Fitting a helical minibinder to a DUF1579 protein

This site on a DUF1579 domain-containing protein from Pseudomonadota poses a mixed chemical problem: a binder must cover aromatic side chains on the strands while accommodating polar neighbors and acidic loops. The starting binder has 63 residues and presents two helices. Every structure, gain, loss and tie described here is computed rather than measured.

Target sequence: MFTSDDFNDLKFLEGRWEGTGPDGVKFYERYAFEGRNLMRSTRFKDSSFSDAVDGSSVEFADGRVVSKWNEFSWEASELAKDRACFSPVNAPSAFCWELVSESELQVIQRWTGEDGSPQEYVVPLRRL

Starting binder: MSMQEFQIRAFVAHLMRERQKLKDELRFGDLSREEKRETRRLIRSAKKRIKKYAAFFPDIEVN

Modelled complex:
């Protein structure tokens, strides 16, 4: 069970970020708290952060922290001031946000391959 | 695309590569009868999962 203070540990994510996905393609996301119990993730078309095109949420309720995007959902398994990890509830993989430095963040995606081997994909983000 | 969308897309791409690797092992590998049966099962399992998650992305082709 997490507390409200545990949820507030996600404050390290607040701000504007430029991520680098497959093939070097850039994406732009803003994380912002909306009240005490919700952090909104908003994807923007470009680095002006003026045209929102998609979004997801992380919500604290009843001692649980749940991330949702479309039909997919994850539940927090670890919350700290520089790291937040989520297990799949209705999703194919787990992920963590991990702060590497004041301006450098990683999203680390993990899953088990069909042969049972552990798999990992890392998406770097930098604070703008 | 959002970070969560990237996660699902990356997962599907990995499964497609893994399934192809399993198909290559079945065709060109030196597998016992029991290993071939298990490999065919894994190929079918991978296809079902690929189809399930690729359905969210019309630009992804599944064979």
């Amino acid at each position: 069970m997490f507390t409200s203070d545990d949820f507030n540990d996600l404050k390290f994510l607040e701000g504007r970020w430029e991520g680098t996905g497959p093939d070097g393609v850039k994406f732009y996301e803003r994380y912002a708290f909306e009240g005490r119990n919700l952090m909104r993730s908003t994807r923007f078309k470009d680095s002006s952060f003026s045209d929102a095109v998609d979004g997801s949420s992380v919500e604290f309720a009843d001692g649980r922290v749940v991330s949702k995007w479309n039909e997919f959902s994850w539940e927090a398994s670890e919350l700290a001031k520089d790291r937040a990890c989520f297990s799949p509830v209705n999703a194919p993989s787990a992920f963590c946000w991990e702060l590497v430095s004041e301006s450098e963040l990683q999203v680390i995606q993990r899953w088990t391959g069909e042969d049972g081997s552990p798999q990992e994909y890392v998406v770097p983000l930098r604070r703008l | 695309m959002s970070m969560q969308e990237f996660q699902i897309r990356a997962f599907v791409a990995h499964l497609m590569r893994e399934r192809q690797k399993l198909k290559d092992e079945l065709r060109f590998g030196d597998l016992s009868r029991e290993e071939k049966r298990e490999t065919r099962r894994l190929i079918r399992s991978a296809k079902k999962r690929i189809k399930k998650y690729a359905a969210f992305f019309p630009d992804i082709e599944v064979n």

Each mutant is built from and compared with the working design, the best so far. Replaced residues belong to the binder, and their contact partners to the target.

What happens with Phe6→Asp, Ile8→Met, Phe11→Val and Leu15→Asp together? Phe6 rests on the target's Gly21, Pro22 and Phe27, Ile8 on Phe72, Trp74 and Pro92, Phe11 on Pro92 and Trp111, and Leu15 on Glu114. The set is predicted to destabilize the complex. No reliable bound arrangement emerges; lost nonpolar surface may contribute, but no single replacement can be blamed.

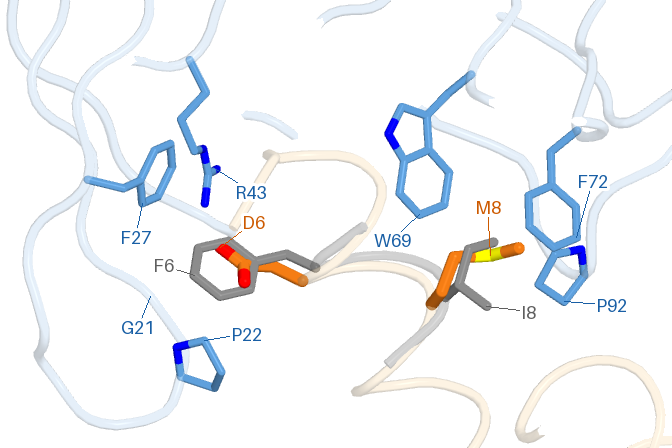
Ile8→Met and Phe6→Asp (old side chains gray, new orange) near target Pro22, Phe27 and Phe72 (blue). The close-ups each come from a single predicted structure, whose polar contacts are dashed; the text counts only contacts that most of the models share.

How does Met3→Leu fare, given that methionine touches the target's Phe27, Val107 and Val123 and hydrogen-bonds through its backbone to Glu29? Predicted stability is about the same, so methionine stays. Leucine keeps those contacts, suggesting that either nonpolar chain fits.

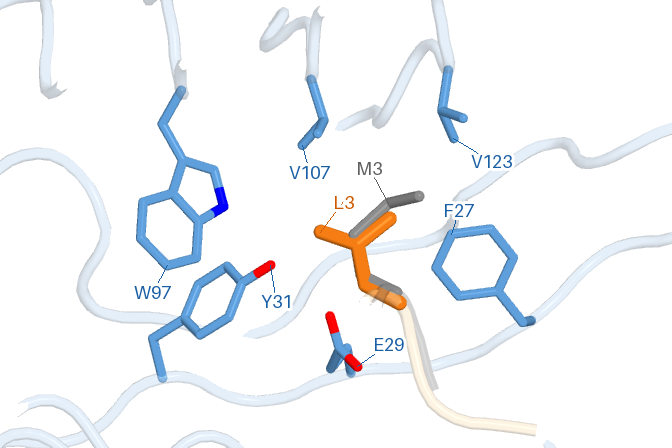
Met3→Leu among target Phe27, Glu29, Val107 and Val123.

What do Glu18→Trp and Leu42→Met do? Glu18 lies against the target's Gly113 and Glu114, bonding to the latter's backbone near the like-charged Asp115, while Leu42 grazes Glu114. The pair is predicted to be neutral and is not kept. Trp18 still touches Glu114, and Met42 has no lasting partner. Relief of repulsion may offset lost hydrogen bonds.

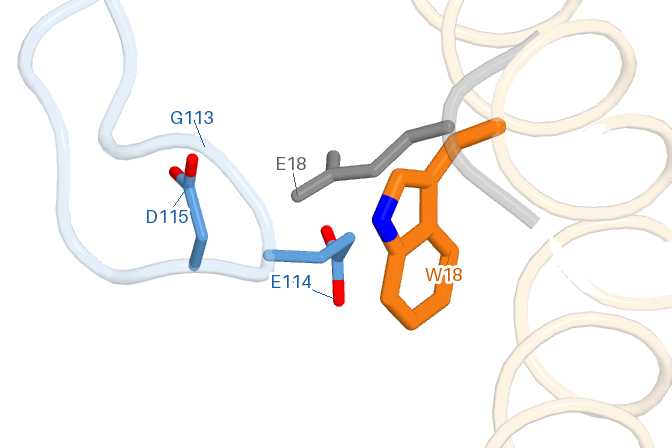
Glu18→Trp beside target Gly113, Glu114 and Asp115.

What follows from Phe57→Arg, at a binder loop residue that leans on the target's Trp69? It is predicted to destabilize the complex. The mutant cannot be placed reliably, so its contacts offer no explanation.

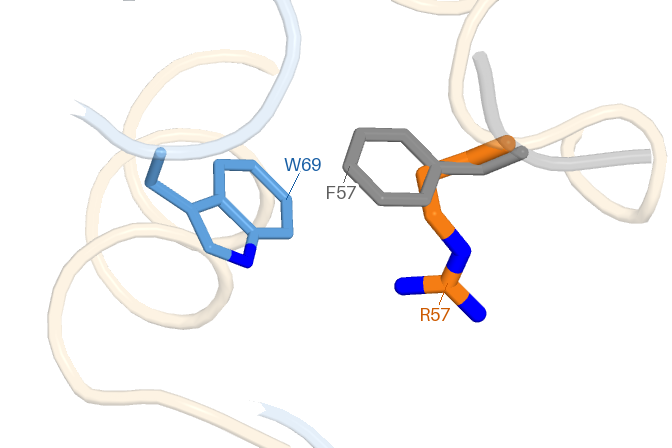
Phe57→Arg near target Trp69.

Alanine in the first helix touches the target's Tyr121, so what does Ala10→Val do? It is predicted to stabilize the complex greatly and enters the working design. Valine keeps Tyr121 and reaches Gln109 and Trp111. Its extra methyl groups probably fill empty space, outweighing hydrogen bonds lost elsewhere.

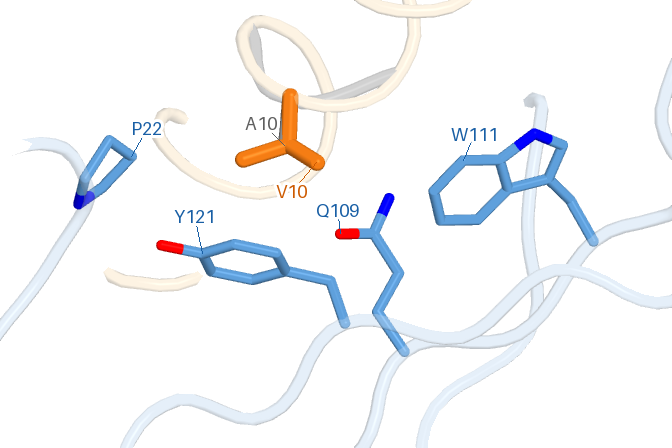
Ala10→Val among target Gln109, Trp111 and Tyr121.

What about Val10→Ile, where valine now meets the target's Gln109, Trp111 and Tyr121? The prediction hardly moves, and valine remains. Isoleucine trades Gln109 for Pro22, apparently an even exchange.

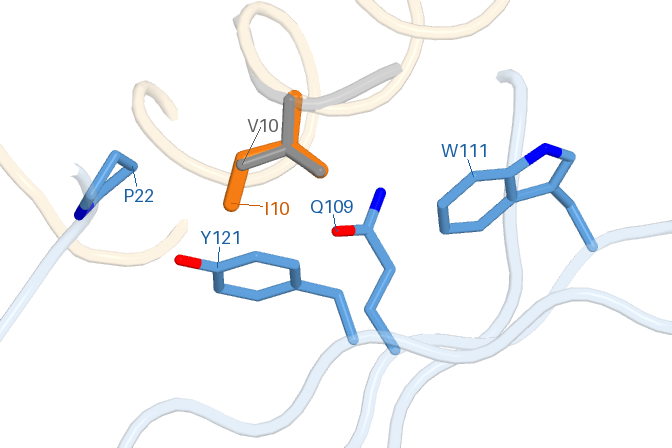
Val10→Ile among target Pro22, Gln109, Trp111 and Tyr121.

How does Gln4→His affect a position that hydrogen-bonds to the target's Ser56 and lies against Trp69 and Trp74? This replacement is predicted to stabilize the complex and is carried forward. Histidine bonds to Ser67, keeps both tryptophans and adds Phe95. A flat, polar ring plausibly suits an aromatic pocket that also offers hydroxyl groups.

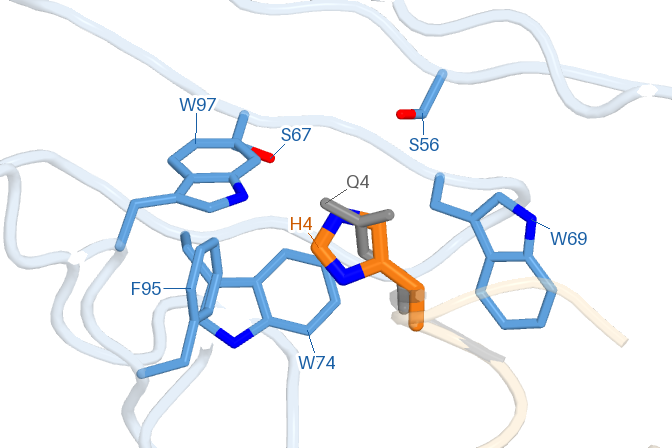
Gln4→His with target Ser56, Ser67, Trp69, Trp74 and Phe95.

What results from Met1→Arg, Gln7→Gly, Glu18→His and Lys52→His? Gln7 contacts the target's Phe95 and Gln109, with a backbone hydrogen bond to the latter; Glu18 holds the Glu114 backbone, and Met1 and Lys52 only brush the target. Strong destabilization is predicted. Gly7 retains only glancing contact, His18 loses the hydrogen bond, and Arg1 and His52 add little. Glycine may leave a cavity and loosen the helix, though its effect is not isolated.

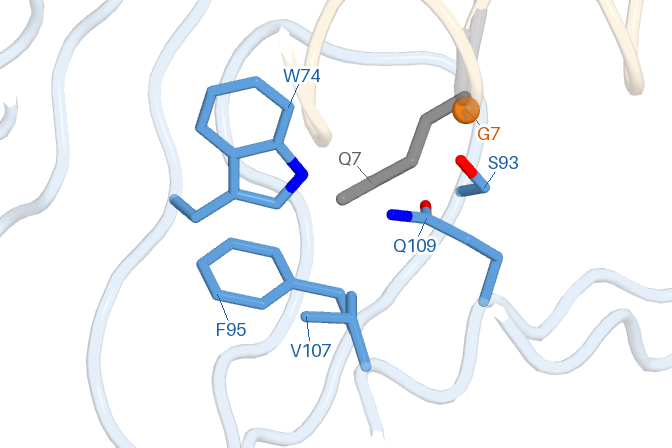
Gln7→Gly near target Ser93, Phe95 and Gln109.

What does Leu15→Asn do where leucine rests against the target's Glu114? It is predicted to destabilize the complex. Asparagine finds no consistent partner, and binder Glu18 loses its hold on Gly113 and the Glu114 backbone. That wider disturbance may matter more than the missing leucine contact.

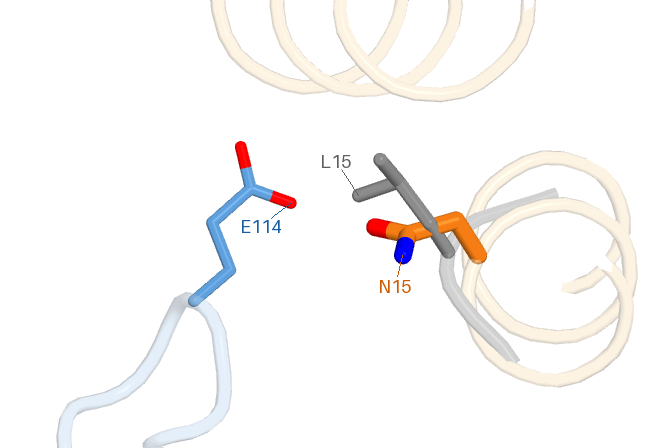
Leu15→Asn beside target Glu114.

And His14→Asn with Leu15→Ala? His14 touches the target's Trp111 and hydrogen-bonds to Gln119, while Leu15 meets Glu114. Predicted stability is essentially unchanged, and neither is adopted. Asn14 keeps only Trp111 and Ala15 loses contact, but binder Ser45 and Ala46 gain hydrogen bonds to Glu114, perhaps compensating.

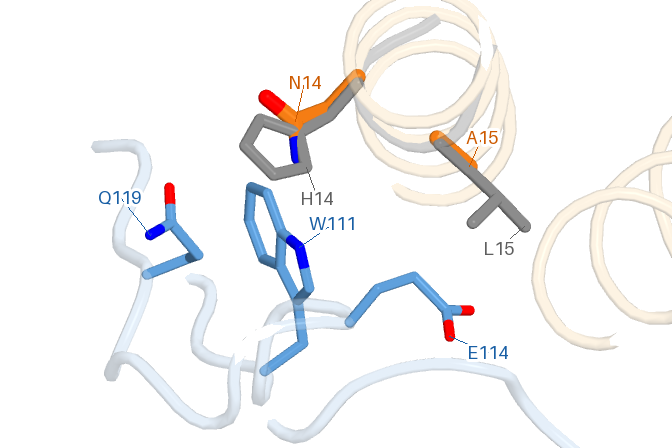
His14→Asn and Leu15→Ala near target Trp111, Glu114 and Gln119.

How do Ser2→Tyr, Glu5→Trp, Phe6→Trp and Phe56→Lys act together? Ser2 skims the target, Glu5 touches Trp69, Phe6 covers Gly21, Pro22, Val25 and Phe27, and Phe56 meets Glu71 and Phe72. They are predicted to destabilize the complex greatly. Tyr2 makes a backbone hydrogen bond to Glu29 and Trp5 keeps Trp69, but Trp6 retains only Pro22, and Lys56 exchanges its packing for a salt bridge to Glu71. The new polar links may not repay the lost packing.

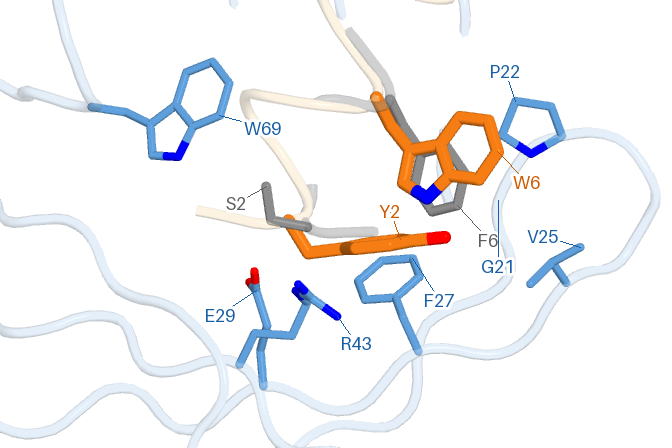
Ser2→Tyr and Phe6→Trp near target Pro22, Phe27 and Glu29.

What comes of Phe6→Met, Glu18→Asp, Lys52→Phe and Phe56→Pro? The old residues sit, respectively, on the target's Pro22 and Phe27 patch, against Gly113 and Glu114, lightly on Asn90, and on Glu71 and Phe72. The complex is predicted to be destabilized. Met6 and Asp18 keep much of the earlier contact, whereas Phe52 and Pro56 make none that lasts. Proline, which also disrupts helices, is a plausible but unproven cause.

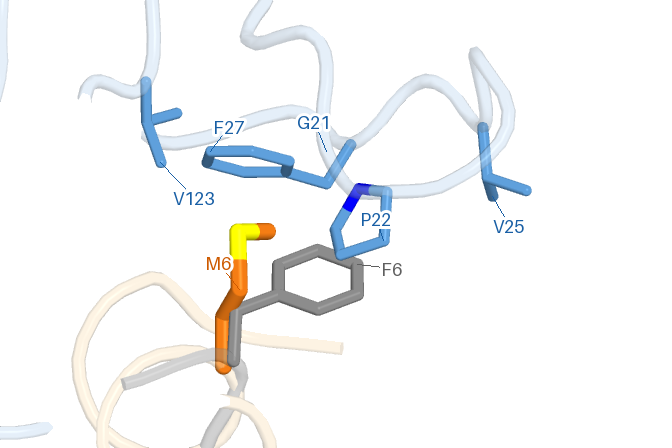
Phe6→Met among target Gly21, Pro22, Phe27 and Val123.

Tyrosine in the second helix lies on the target's Phe72 and Pro92, so does Tyr53→Phe matter? Little change is predicted, and tyrosine is retained. Phenylalanine keeps both partners and adds Ala91, suggesting that the hydroxyl is dispensable.

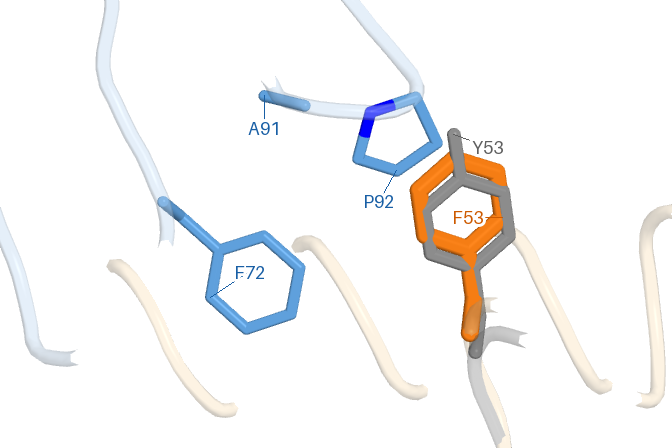
Tyr53→Phe against target Phe72, Ala91 and Pro92.

What is the effect of Phe11→Met with Glu18→Gly? Phe11 contacts the target's Pro92 and Trp111, and Glu18 engages Gly113 and Glu114. A large destabilization is predicted. Met11 keeps both partners and adds Ser93, but Gly18 loses contact, and binder Leu15 leaves Glu114. Either the missing aromatic ring or a more flexible helix could be responsible.

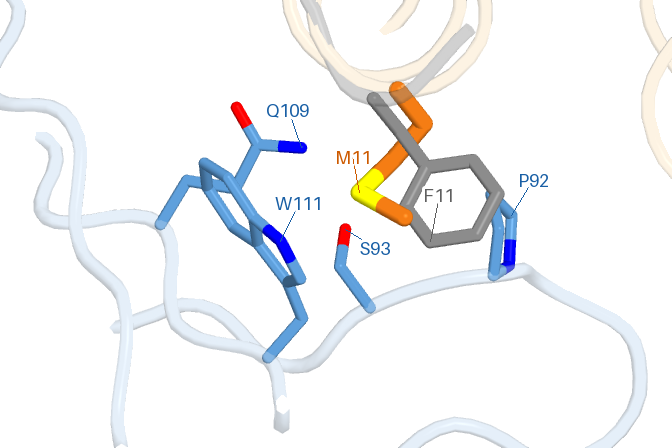
Phe11→Met near target Pro92, Ser93 and Trp111.

How does Phe6→Tyr fare on the target's Gly21, Pro22, Val25 and Phe27? It is predicted to leave stability much as it was and is not adopted. Tyrosine gives up Val25 and hydrogen-bonds to Asp23, a bond that may only repay the cost of removing water from the hydroxyl.

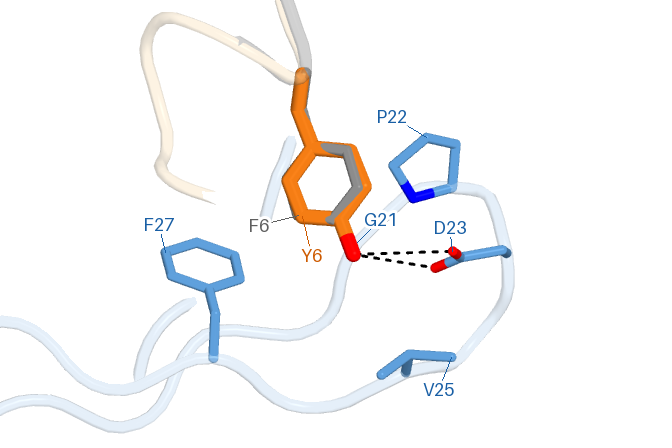
Phe6→Tyr with target Pro22, Asp23 and Phe27.

What happens with Phe6→Ile, on that same patch, plus Leu22→Phe, where leucine has no regular target partner? The pair is predicted to stabilize the complex, and both join the working design. Ile6 keeps Pro22 and Phe27, Phe22 reaches Glu114, and binder His14 and Lys21 gain a hydrogen bond to Trp111 and a salt bridge to Asp115, respectively. A longer contact surface may explain the gain, although neither replacement is tested alone.

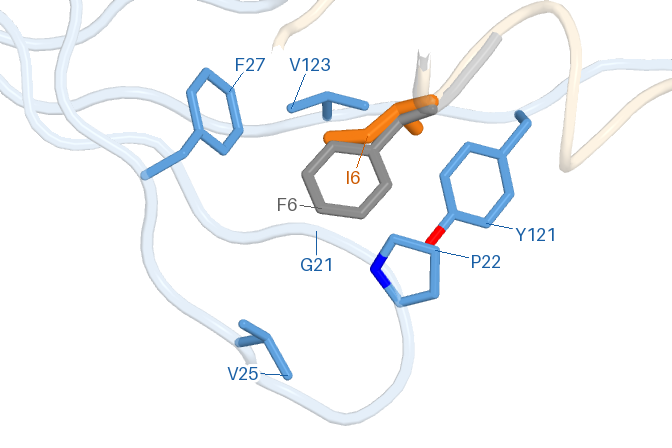
Phe6→Ile near target Gly21, Pro22, Val25 and Phe27.

What does Phe56→His change, where phenylalanine covers the target's Glu71 and Phe72? The predicted effect is neutral, so phenylalanine stays. Histidine preserves both contacts and hydrogen-bonds to Glu71, suggesting that either ring serves.

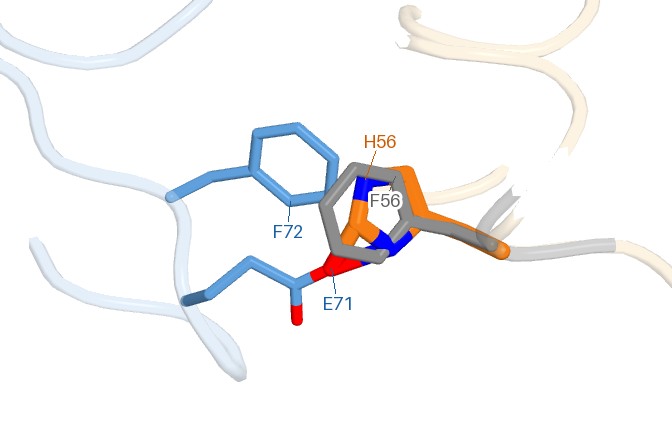
Phe56→His beside target Glu71 and Phe72.

How do Ser2→Gly, Met3→Leu, Val12→Ile and Leu15→Phe combine? Ser2 grazes the target and Val12 has no steady partner; Met3 sits among Phe27, Phe95, Trp97 and Val107, and Leu15 touches Glu114. This mutant is predicted to stabilize the complex and becomes the working design. Gly2 and Ile12 remain peripheral, Leu3 trades Phe95 for Val123, and Phe15 spreads across Trp111, Gly113 and Glu114. Binder Glu18 also bonds to the Asp115 backbone. Broader coverage there is a likely reason, but the credit belongs to the set.

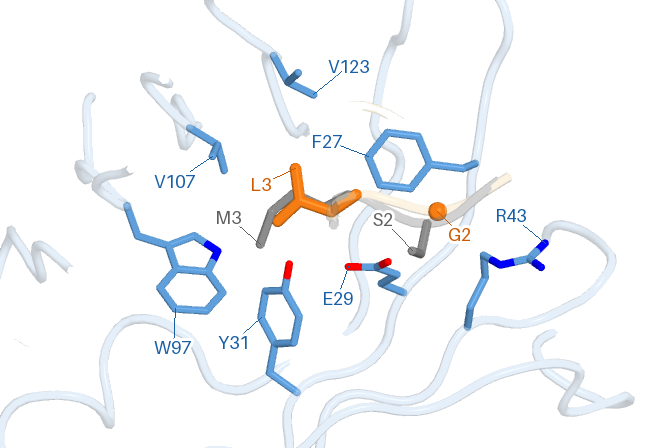
Met3→Leu and Ser2→Gly near target Phe27, Glu29, Trp97 and Val123.

That mutant is the best design overall, carrying Ser2→Gly, Met3→Leu, Gln4→His, Phe6→Ile, Ala10→Val, Val12→Ile, Leu15→Phe and Leu22→Phe. Its interface is modelled with confidence, and its complex is predicted to be far more stable than the starting one.

Final binder: MGLHEIQIRVFIAHFMRERQKFKDELRFGDLSREEKRETRRLIRSAKKRIKKYAAFFPDIEVN

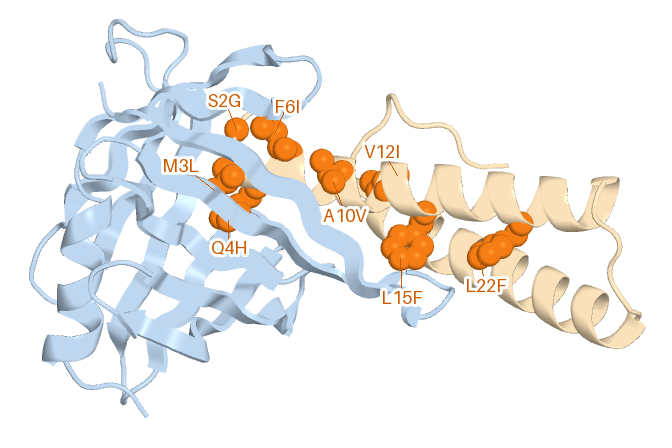
The final complex, with the target pale blue, the binder pale orange and changed side chains as orange spheres.

The predictions favor a first helix with a closely fitted, mostly nonpolar face. The clearest preferences are valine or isoleucine at binder position 10, against the target's Trp111 and Tyr121, and histidine at 4, among Trp69, Trp74 and Phe95. Position 3 accepts methionine or leucine, and 6 accepts phenylalanine, tyrosine or, alongside Phe22, isoleucine. Evidence from combined replacements supports keeping Gln7 and Phe11 and placing phenylalanines at 15 and 22 near the target's Glu114. On the second helix, rings at 53 and 56 cover the target's Phe72.

The predictions disfavor asparagine at 15 and arginine at 57, as well as combinations that put glycine or proline into the helices or aspartate or tryptophan at 6. An extra hydrogen bond alone brings little predicted benefit; the gains accompany fuller packing against the target's aromatic surface and adjoining acidic loop.